The target was the DUF2188 domain-containing protein from Rhizobium.

Target sequence: MQYKEGVSFIAKREVFHSSPSQEGWKVTSGGKTISTHKTQAEAEGAATAAGRAAHNKGALAQAVLHRSDGTIREERTYGDDPRKTPG

Starting minibinder: SKERIYRRQLNEVINLLEKVAKKTGDKTMKKLVKKAKKASMKKKVKLLRKLAKRAKKLRYKNIEFYDELVFVQNNADLLAKKVKKFLAKKAAQ

Computed backbone of the complex, before any changes:
Amino acid sequence: MQYKEGVSFIAKREVFHSSPSQEGWKVTSGGKTISTHKTQAEAEGAATAAGRAAHNKGALAQAVLHRSDGTIREERTYGDDPRKTPG
Amino acid sequence: SKERIYRRQLNEVINLLEKVAKKTGDKTMKKLVKKAKKASMKKKVKLLRKLAKRAKKLRYKNIEFYDELVFVQNNADLLAKKVKKFLAKKAAQ
Repeated sequence: MQYKEGVSFIAKREVFHSSPSQEGWKVTSGGKTISTHKTQAEAEGAATAAGRAAHNKGALAQAVLHRSDGTIREERTYGDDPRKTPG
Repeated sequence: SKERIYRRQLNEVINLLEKVAKKTGDKTMKKLVKKAKKASMKKKVKLLRKLAKRAKKLRYKNIEFYDELVFVQNNADLLAKKVKKFLAKKAAQ
């Protein structure tokens, strides 16, 4: 996704998913696998650590923790979430 | 001018929301985008808030588009807040 410099309004958020894979669990970001893990707990730890690390470097981030069936179990937001209360 | 910059930014975010509405096939989002394209600046702000709320709900039913839905939801909310503040300041002058 490309944005023009100077006049564009863009806030990017790095998203890290922990999800099932053929041989266990994986962490993905931007559609790419960044790590693999034997257990769900290890993948969730890696995804949340990645989100925290990105936030510590000044980025907005999110960790998305999937169940074994692929549905979303939990979302964790790192950095300002502009939707704290629906208007 | 700052008003012209905000108009361009609103249109950019509305276009992003339109792309996501087409990808997901969500009729509610499509209807809201159509209204937003024709709306005054003040109404665009209100519609962006509704669109952000809709995008957040769609994430759980449209997992394949999760990252795009988060992206458009965040930008819609952040821009709506900025433009609302600008319009309130302008109206007070």

The structures and binding effects described here came from a prediction model, so they are best read as plausible estimates rather than measurements.

## Mutant 1

Ile63Ala, Tyr66Phe, Asp77Met and Leu78Met together were predicted to diminish binding sharply. In the starting design, which served as the first parent sequence, Tyr66 on helix 4 lay against the target's His17, Val64 and Ile72 and hydrogen-bonded to Gln62 and Glu75. Phenylalanine lacks the hydroxyl for such bonds, and methionine could not reproduce the binder's Asp77 salt bridge to target Arg83. The mutant had no reliable pose, leaving these losses as suspects only.

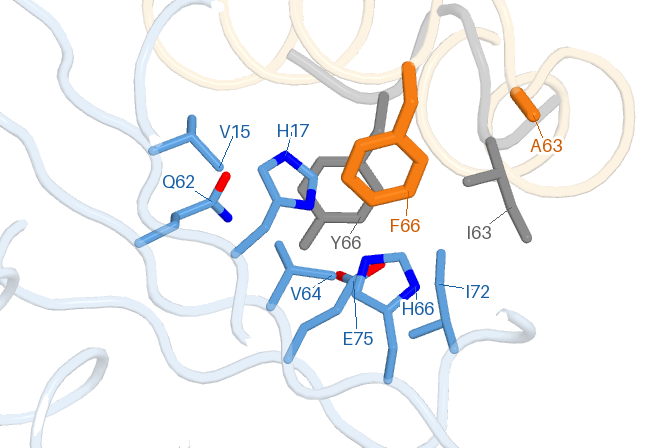
Tyr66Phe and Ile63Ala near target His17, Gln62, Val64, Ile72 and Glu75, with old side chains gray, new ones orange and target residues blue. Here and below, any dashes link polar atoms that lie close in one sampled model; only those that persist from model to model count as bonds in the text.

## Mutant 2

The model predicted a large drop in binding for Lys53Tyr with Asp67Tyr. The binder's Lys53 had only grazed the target, but Asp67 on helix 4 had rested on target Val15 and hydrogen-bonded to His17. A bulky ring may have suited that strand poorly, though no dependable complex emerged to show it.

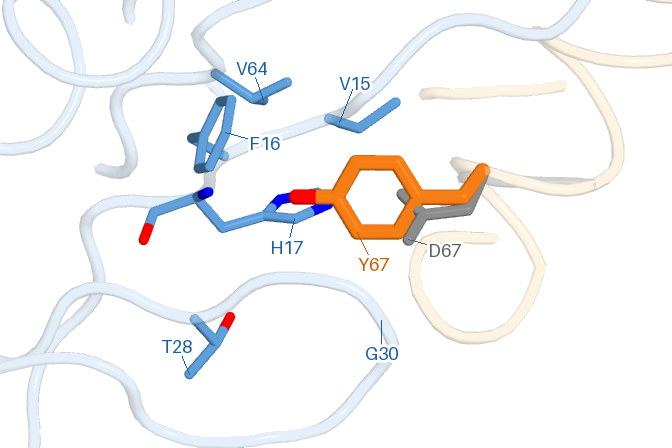
Asp67Tyr laid onto the parent's pose, near target Val15, His17 and Val64.

## Mutant 3

Leu79Ile left predicted binding essentially unchanged. Leucine at this helix 4 position had packed against target Phe9. Isoleucine, branched closer to the backbone, only brushed the ring, while the binder's Val13 picked up a contact with it, perhaps in compensation. The parent sequence was kept.

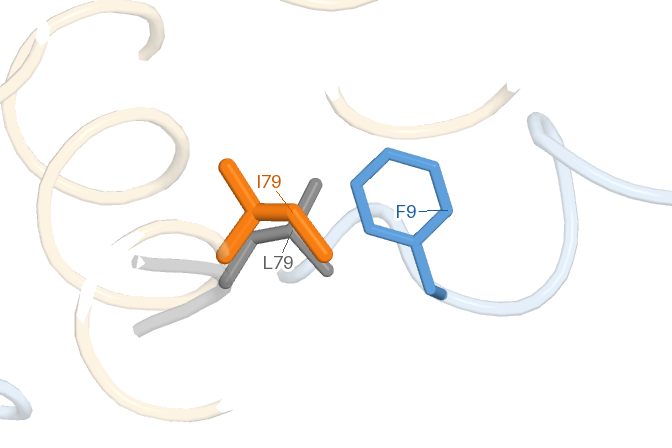
Leu79Ile beside target Phe9.

## Mutant 4

Val70Gln and Lys82Met, both on helix 4, were predicted to diminish binding greatly. Val70 had made light contact with the target's Arg13 and Gln62, and Lys82 had leaned on its Phe9. Glutamine put a longer, polar group in place of a compact hydrophobic one, but without a credible pose neither mutation could be singled out.

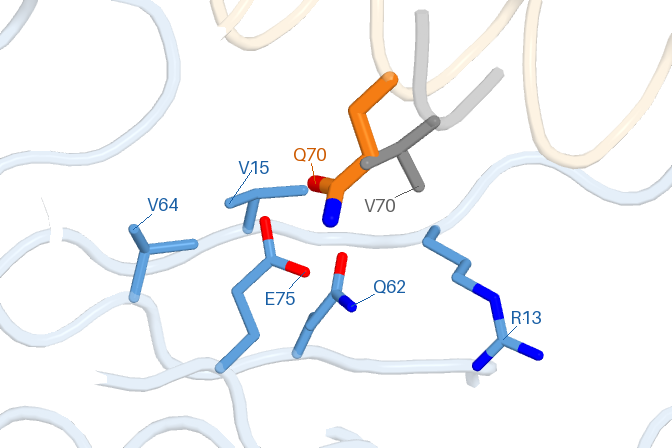
Val70Gln near target Arg13, Val15 and Gln62.

## Mutant 5

Pairing Arg8Phe with Asn75Leu was predicted to diminish binding. Arg8 on helix 1 had packed against target Val7, and Asn75 on helix 4 had hydrogen-bonded to the backbone of target Ala11. Leucine cannot satisfy an exposed loop backbone in that way, which may have contributed. The mutant's placement was uncertain.

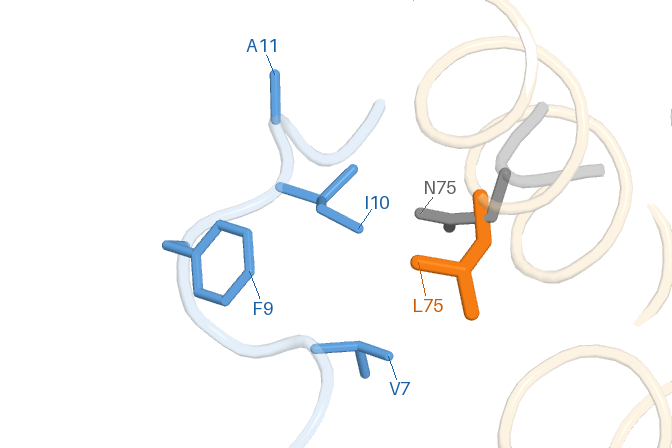
Asn75Leu beside target Phe9, Ile10 and Ala11.

## Mutant 6

Val70Ser alone was predicted to diminish binding severely. The valine's glancing contacts with target Arg13 and Gln62 hardly explained so large an effect, and the mutant could not be docked convincingly. Since mutants with either serine or glutamine here had fared badly, the position may have needed a nonpolar side chain.

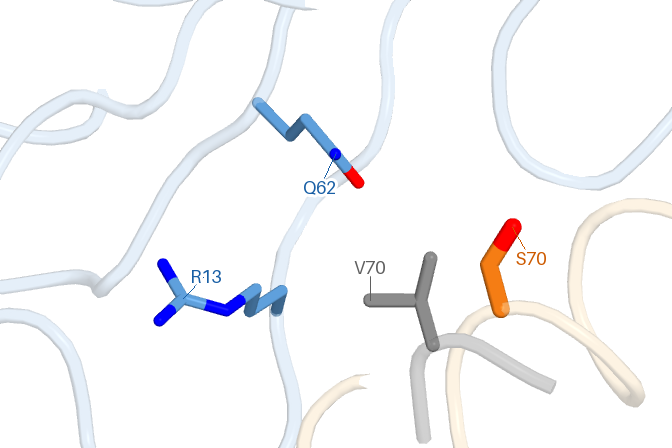
Val70Ser near target Arg13 and Gln62.

## Mutant 7

Predicted binding fell steeply with Tyr60Ile and Asp67Ala. Tyr60 on helix 3 had covered target Ile72 and hydrogen-bonded to Glu75, while the binder's Asp67 had bonded to target His17. Neither new side chain can form hydrogen bonds, a plausible reason why no clear binding mode was found.

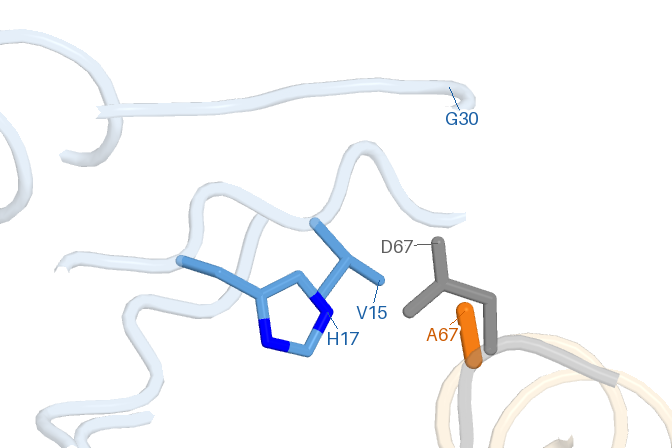
Asp67Ala laid onto the parent's pose, near target Val15 and His17.

## Mutant 8

Leu16Phe combined with Leu79Phe was predicted to diminish binding. Leu16 on helix 1 had just reached target Tyr3, and Leu79 had sat against target Phe9. The larger rings may have crowded this end of the interface, but the modelled complex was too uncertain to say.

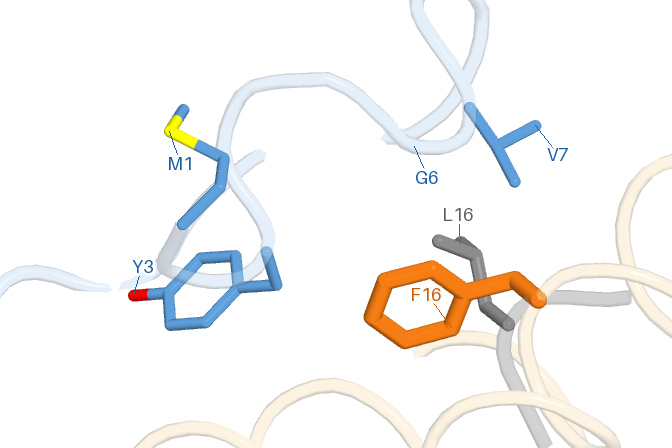
Leu16Phe near target Met1, Tyr3 and Val7.

## Mutant 9

Lys81Arg was predicted to boost binding. The lysine on helix 4 had no lasting contact, whereas arginine formed a salt bridge with the target's Asp81. The pose also shifted, bringing binder Val70 onto target Arg13 and binder Leu78 onto target Arg83, so the gain may have owed as much to this reseating as to the ion pair. This became the parent sequence.

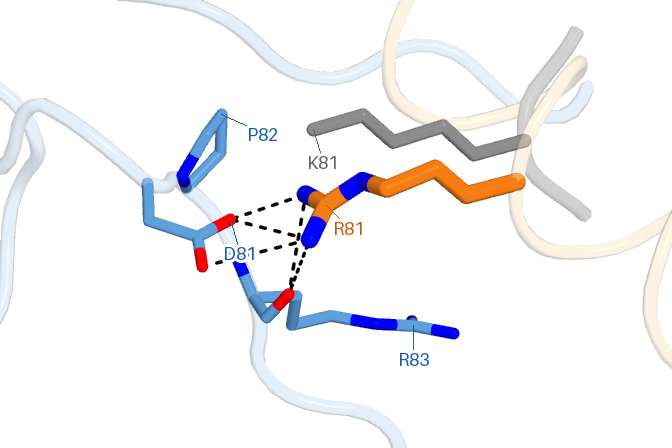
Lys81Arg beside target Asp81, Pro82 and Arg83.

## Mutant 10

Arg59His, Tyr60Met, Arg81Phe and Lys82Gln were together predicted to diminish binding drastically. The binder's Arg59 and Tyr60 had held target Glu75 through a salt bridge and a hydrogen bond. A mostly neutral histidine and a methionine are poor substitutes beside a carboxylate, and phenylalanine could not pair with target Asp81. No trustworthy pose remained to separate these effects.

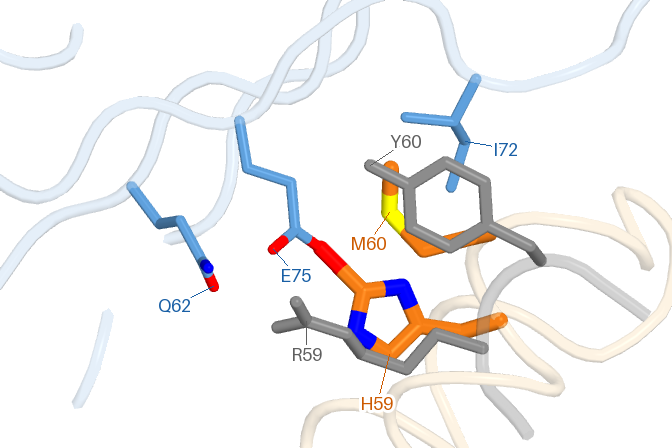
Tyr60Met and Arg59His near target Gln62, Ile72 and Glu75.

## Mutant 11

The model predicted that Ile5Val with Tyr60Arg would boost binding. Position 5 on helix 1 made no steady contact with either side chain. Arg60 kept the tyrosine's packing on target Ile72 and Glu75, replaced its hydrogen bond to Glu75 with a salt bridge, and bonded to the Ile72 backbone. These gains probably outweighed its closeness to the target's positive Arg67, although the arginine was not tested alone. Both mutations were carried forward.

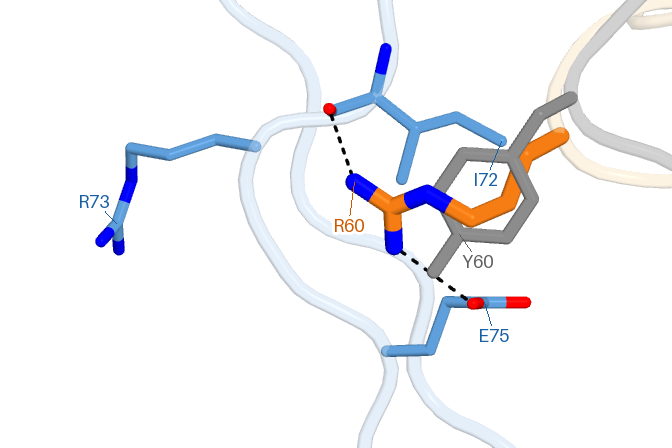
Tyr60Arg beside target Ile72, Arg73 and Glu75.

## Mutant 12

Tyr66His and Asn75Ser were predicted to diminish binding heavily. The smaller histidine still reached target Val64, Ile72 and Glu75, but lost Val15, His17 and Gln62. Serine gave up the asparagine's hydrogen bonds to the backbone of target Ile10 and Ala11. Both replacements seemed too short for their sites, and modest extra packing by binder Arg59 and Asp67 did not make up for it.

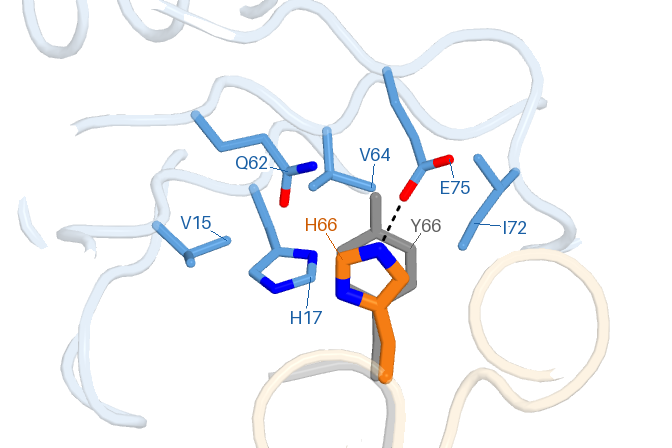
Tyr66His among target Val15, His17, Gln62, Val64, Ile72 and Glu75.

## Mutant 13

A major loss of binding was predicted for Tyr66Glu with Asn74His. Asn74 on helix 4 had only skimmed target Arg13 and Pro82. Glutamate at 66 removed the ring from a largely hydrophobic patch and would have placed a negative charge near target Glu75. That seemed the likelier cause, though the mutant had no well-defined pose.

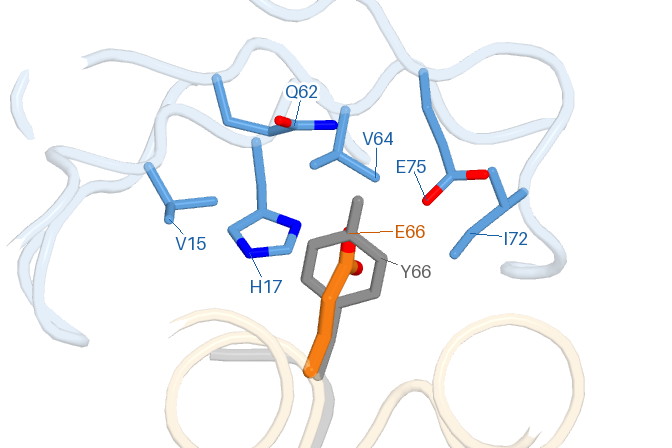
Tyr66Glu laid onto the parent's pose, near target Val64, Ile72 and Glu75.

## Mutant 14

Arg4Tyr with Asp77Arg made no appreciable difference to predicted binding. On helix 1, Arg4's hydrogen bond to target Tyr3 was lost. In a shifted pose, binder Arg77 stayed against target Pro82 and gained a salt bridge and a backbone hydrogen bond with Asp80, but approached the like-charged Arg13. Gains and losses may have cancelled, and neither mutation was kept.

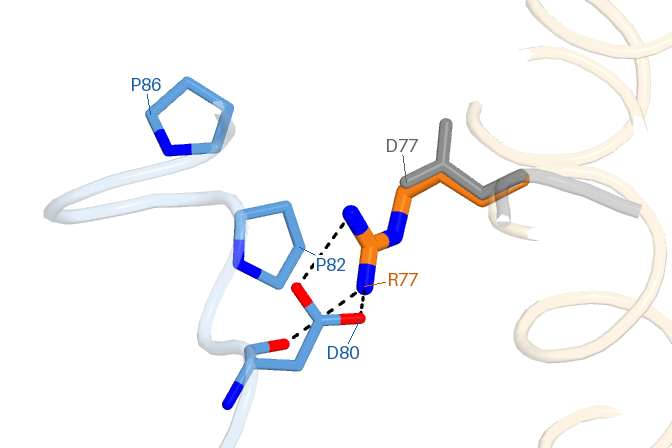
Asp77Arg near target Asp80, Pro82 and Pro86.

## Mutant 15

Leu17Ala, Leu58Val, Asn74Asp and Lys82Glu together were predicted to boost binding strongly. Binder positions 17, 58 and 82 had no steady target contact before or after. Asp74, however, turned the asparagine's faint contacts into a salt bridge with target Arg13 and packing on Pro82. This was the most visible explanation, though the other mutations could have acted indirectly. Binder Tyr66 lost its hydrogen bond to target Gln62, which was evidently dispensable here. All four mutations entered the parent sequence.

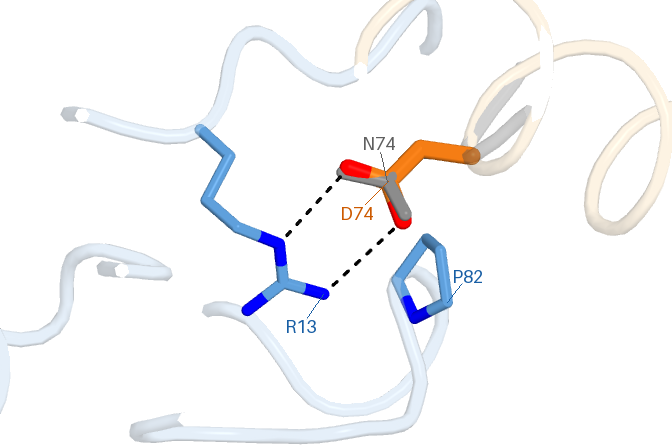
Asn74Asp beside target Arg13 and Pro82.

## Mutant 16

The reversions Asp74Asn and Glu82Lys were predicted to diminish binding markedly. The neutral amide lost the salt bridge to target Arg13, and new contacts, including binder Lys82 on target Phe9, did not compensate. Because Ala17 and Val58 remained, the earlier gain appeared to depend on Asp74, Glu82 or both.

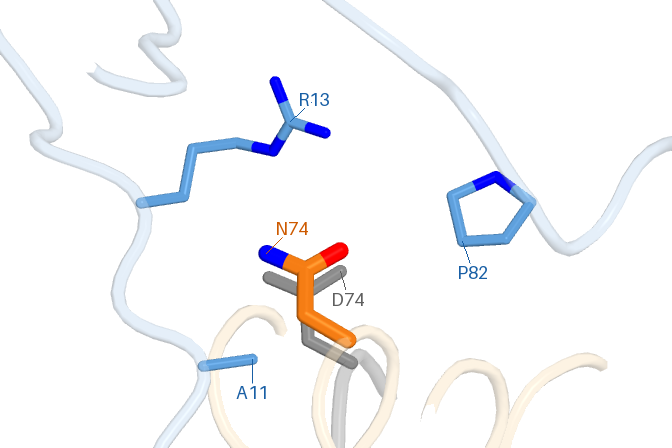
Asp74Asn near target Ala11, Arg13 and Pro82.

## Mutant 17

With Arg81Glu, predicted binding stayed about level. The salt bridge to target Asp81 disappeared, as did the packing of binder Asn75 on target Ile10. Tolerance of a full charge reversal suggested that this ion pair mattered little in the current background, despite the earlier benefit of Lys81Arg. The parent sequence retained arginine.

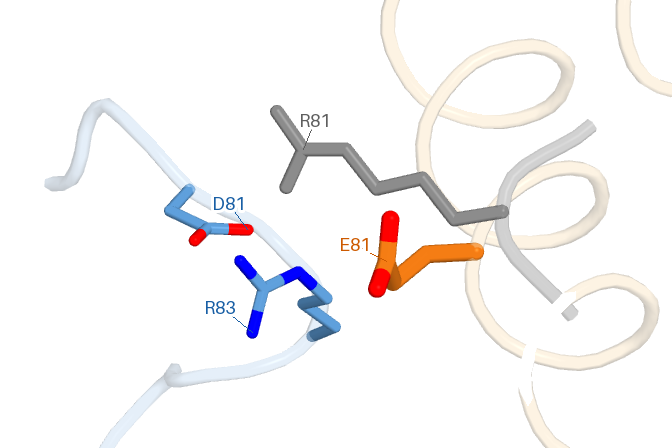
Arg81Glu near target Asp81 and Arg83.

## Mutant 18

Arg60Tyr and Leu78Ala were predicted to diminish binding substantially. Tyrosine still hydrogen-bonded to target Glu75, but gave up the salt bridge and the bond to the Ile72 backbone. Alanine touched target Phe9 in place of the leucine's broader footing on Ile10, Pro82 and Arg83. Either loss could have been responsible, and restoring the bond from binder Tyr66 to target Gln62 did not offset them.

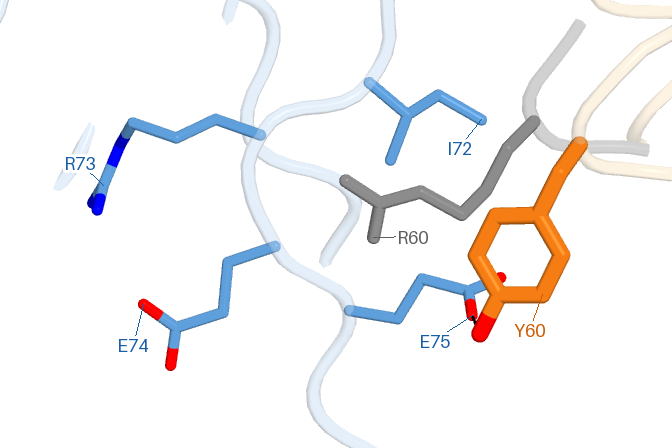
Arg60Tyr beside target Ile72, Arg73, Glu74 and Glu75.

## Mutant 19

For Arg8Lys with Asp74Ser, the model predicted much weaker binding. Neither side chain at binder position 8 held a steady contact. Ser74 touched target Arg13 but could not pair with its charge, and both it and binder Leu78 lost their packing on target Pro82. With Glu82 still present, this strengthened the case for the carboxylate at 74.

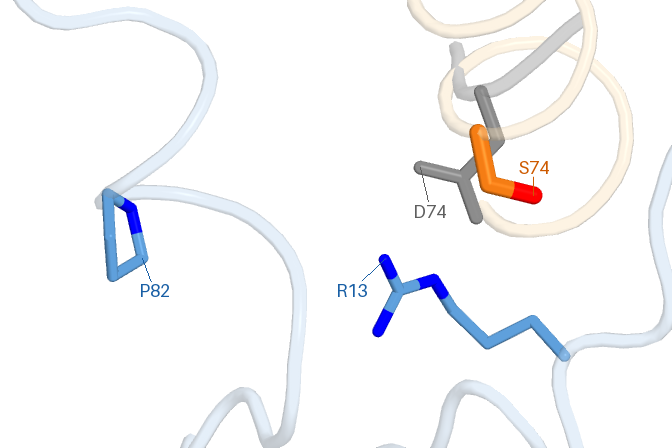
Asp74Ser near target Arg13 and Pro82.

## What the predictions favor

The best design was mutant 15, which carried Ile5Val, Leu17Ala, Leu58Val, Tyr60Arg, Asn74Asp, Lys81Arg and Lys82Glu. Its interface was confidently modelled, and it was predicted to bind far better than the starting design.

Final sequence: SKERVYRRQLNEVINLAEKVAKKTGDKTMKKLVKKAKKASMKKKVKLLRKLAKRAKKVRRKNIEFYDELVFVQDNADLLAREVKKFLAKKAAQ

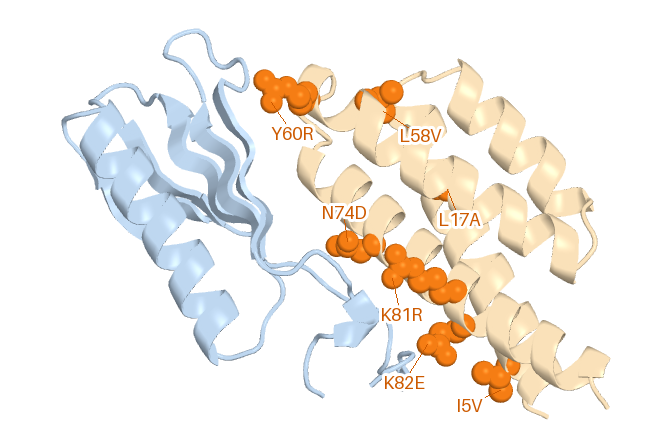
The final complex, with the target pale blue, the binder pale orange and side chains that differ from the start shown as orange spheres.

The predictions favored a binder that laid helix 4 across the target's strands and adjoining loops, with matched charges on either side: arginines at 59 and 60 for target Glu75, and aspartate at 74 for target Arg13. Between them, they favored tyrosine at 66 to cover the patch around target Val64 and Ile72 while bonding to Glu75, aspartate at 67 for target His17, and valine at 70. Further along, they favored asparagine at 75 for the backbone of target Ala11, leucine at 78 against target Ile10, Pro82 and Arg83, and leucine or isoleucine at 79 beside target Phe9. Binder positions 77 and 81 tolerated either charge in the backgrounds tried.

The models argued against a polar residue at binder position 70, a neutral one at 74, replacing Tyr66, shortening 75 or 78, and removing the hydrogen-bonding groups at 60, 67 or 75. Of these, only the warning at 70 rested on a single mutation, and the rest were inferred from combinations.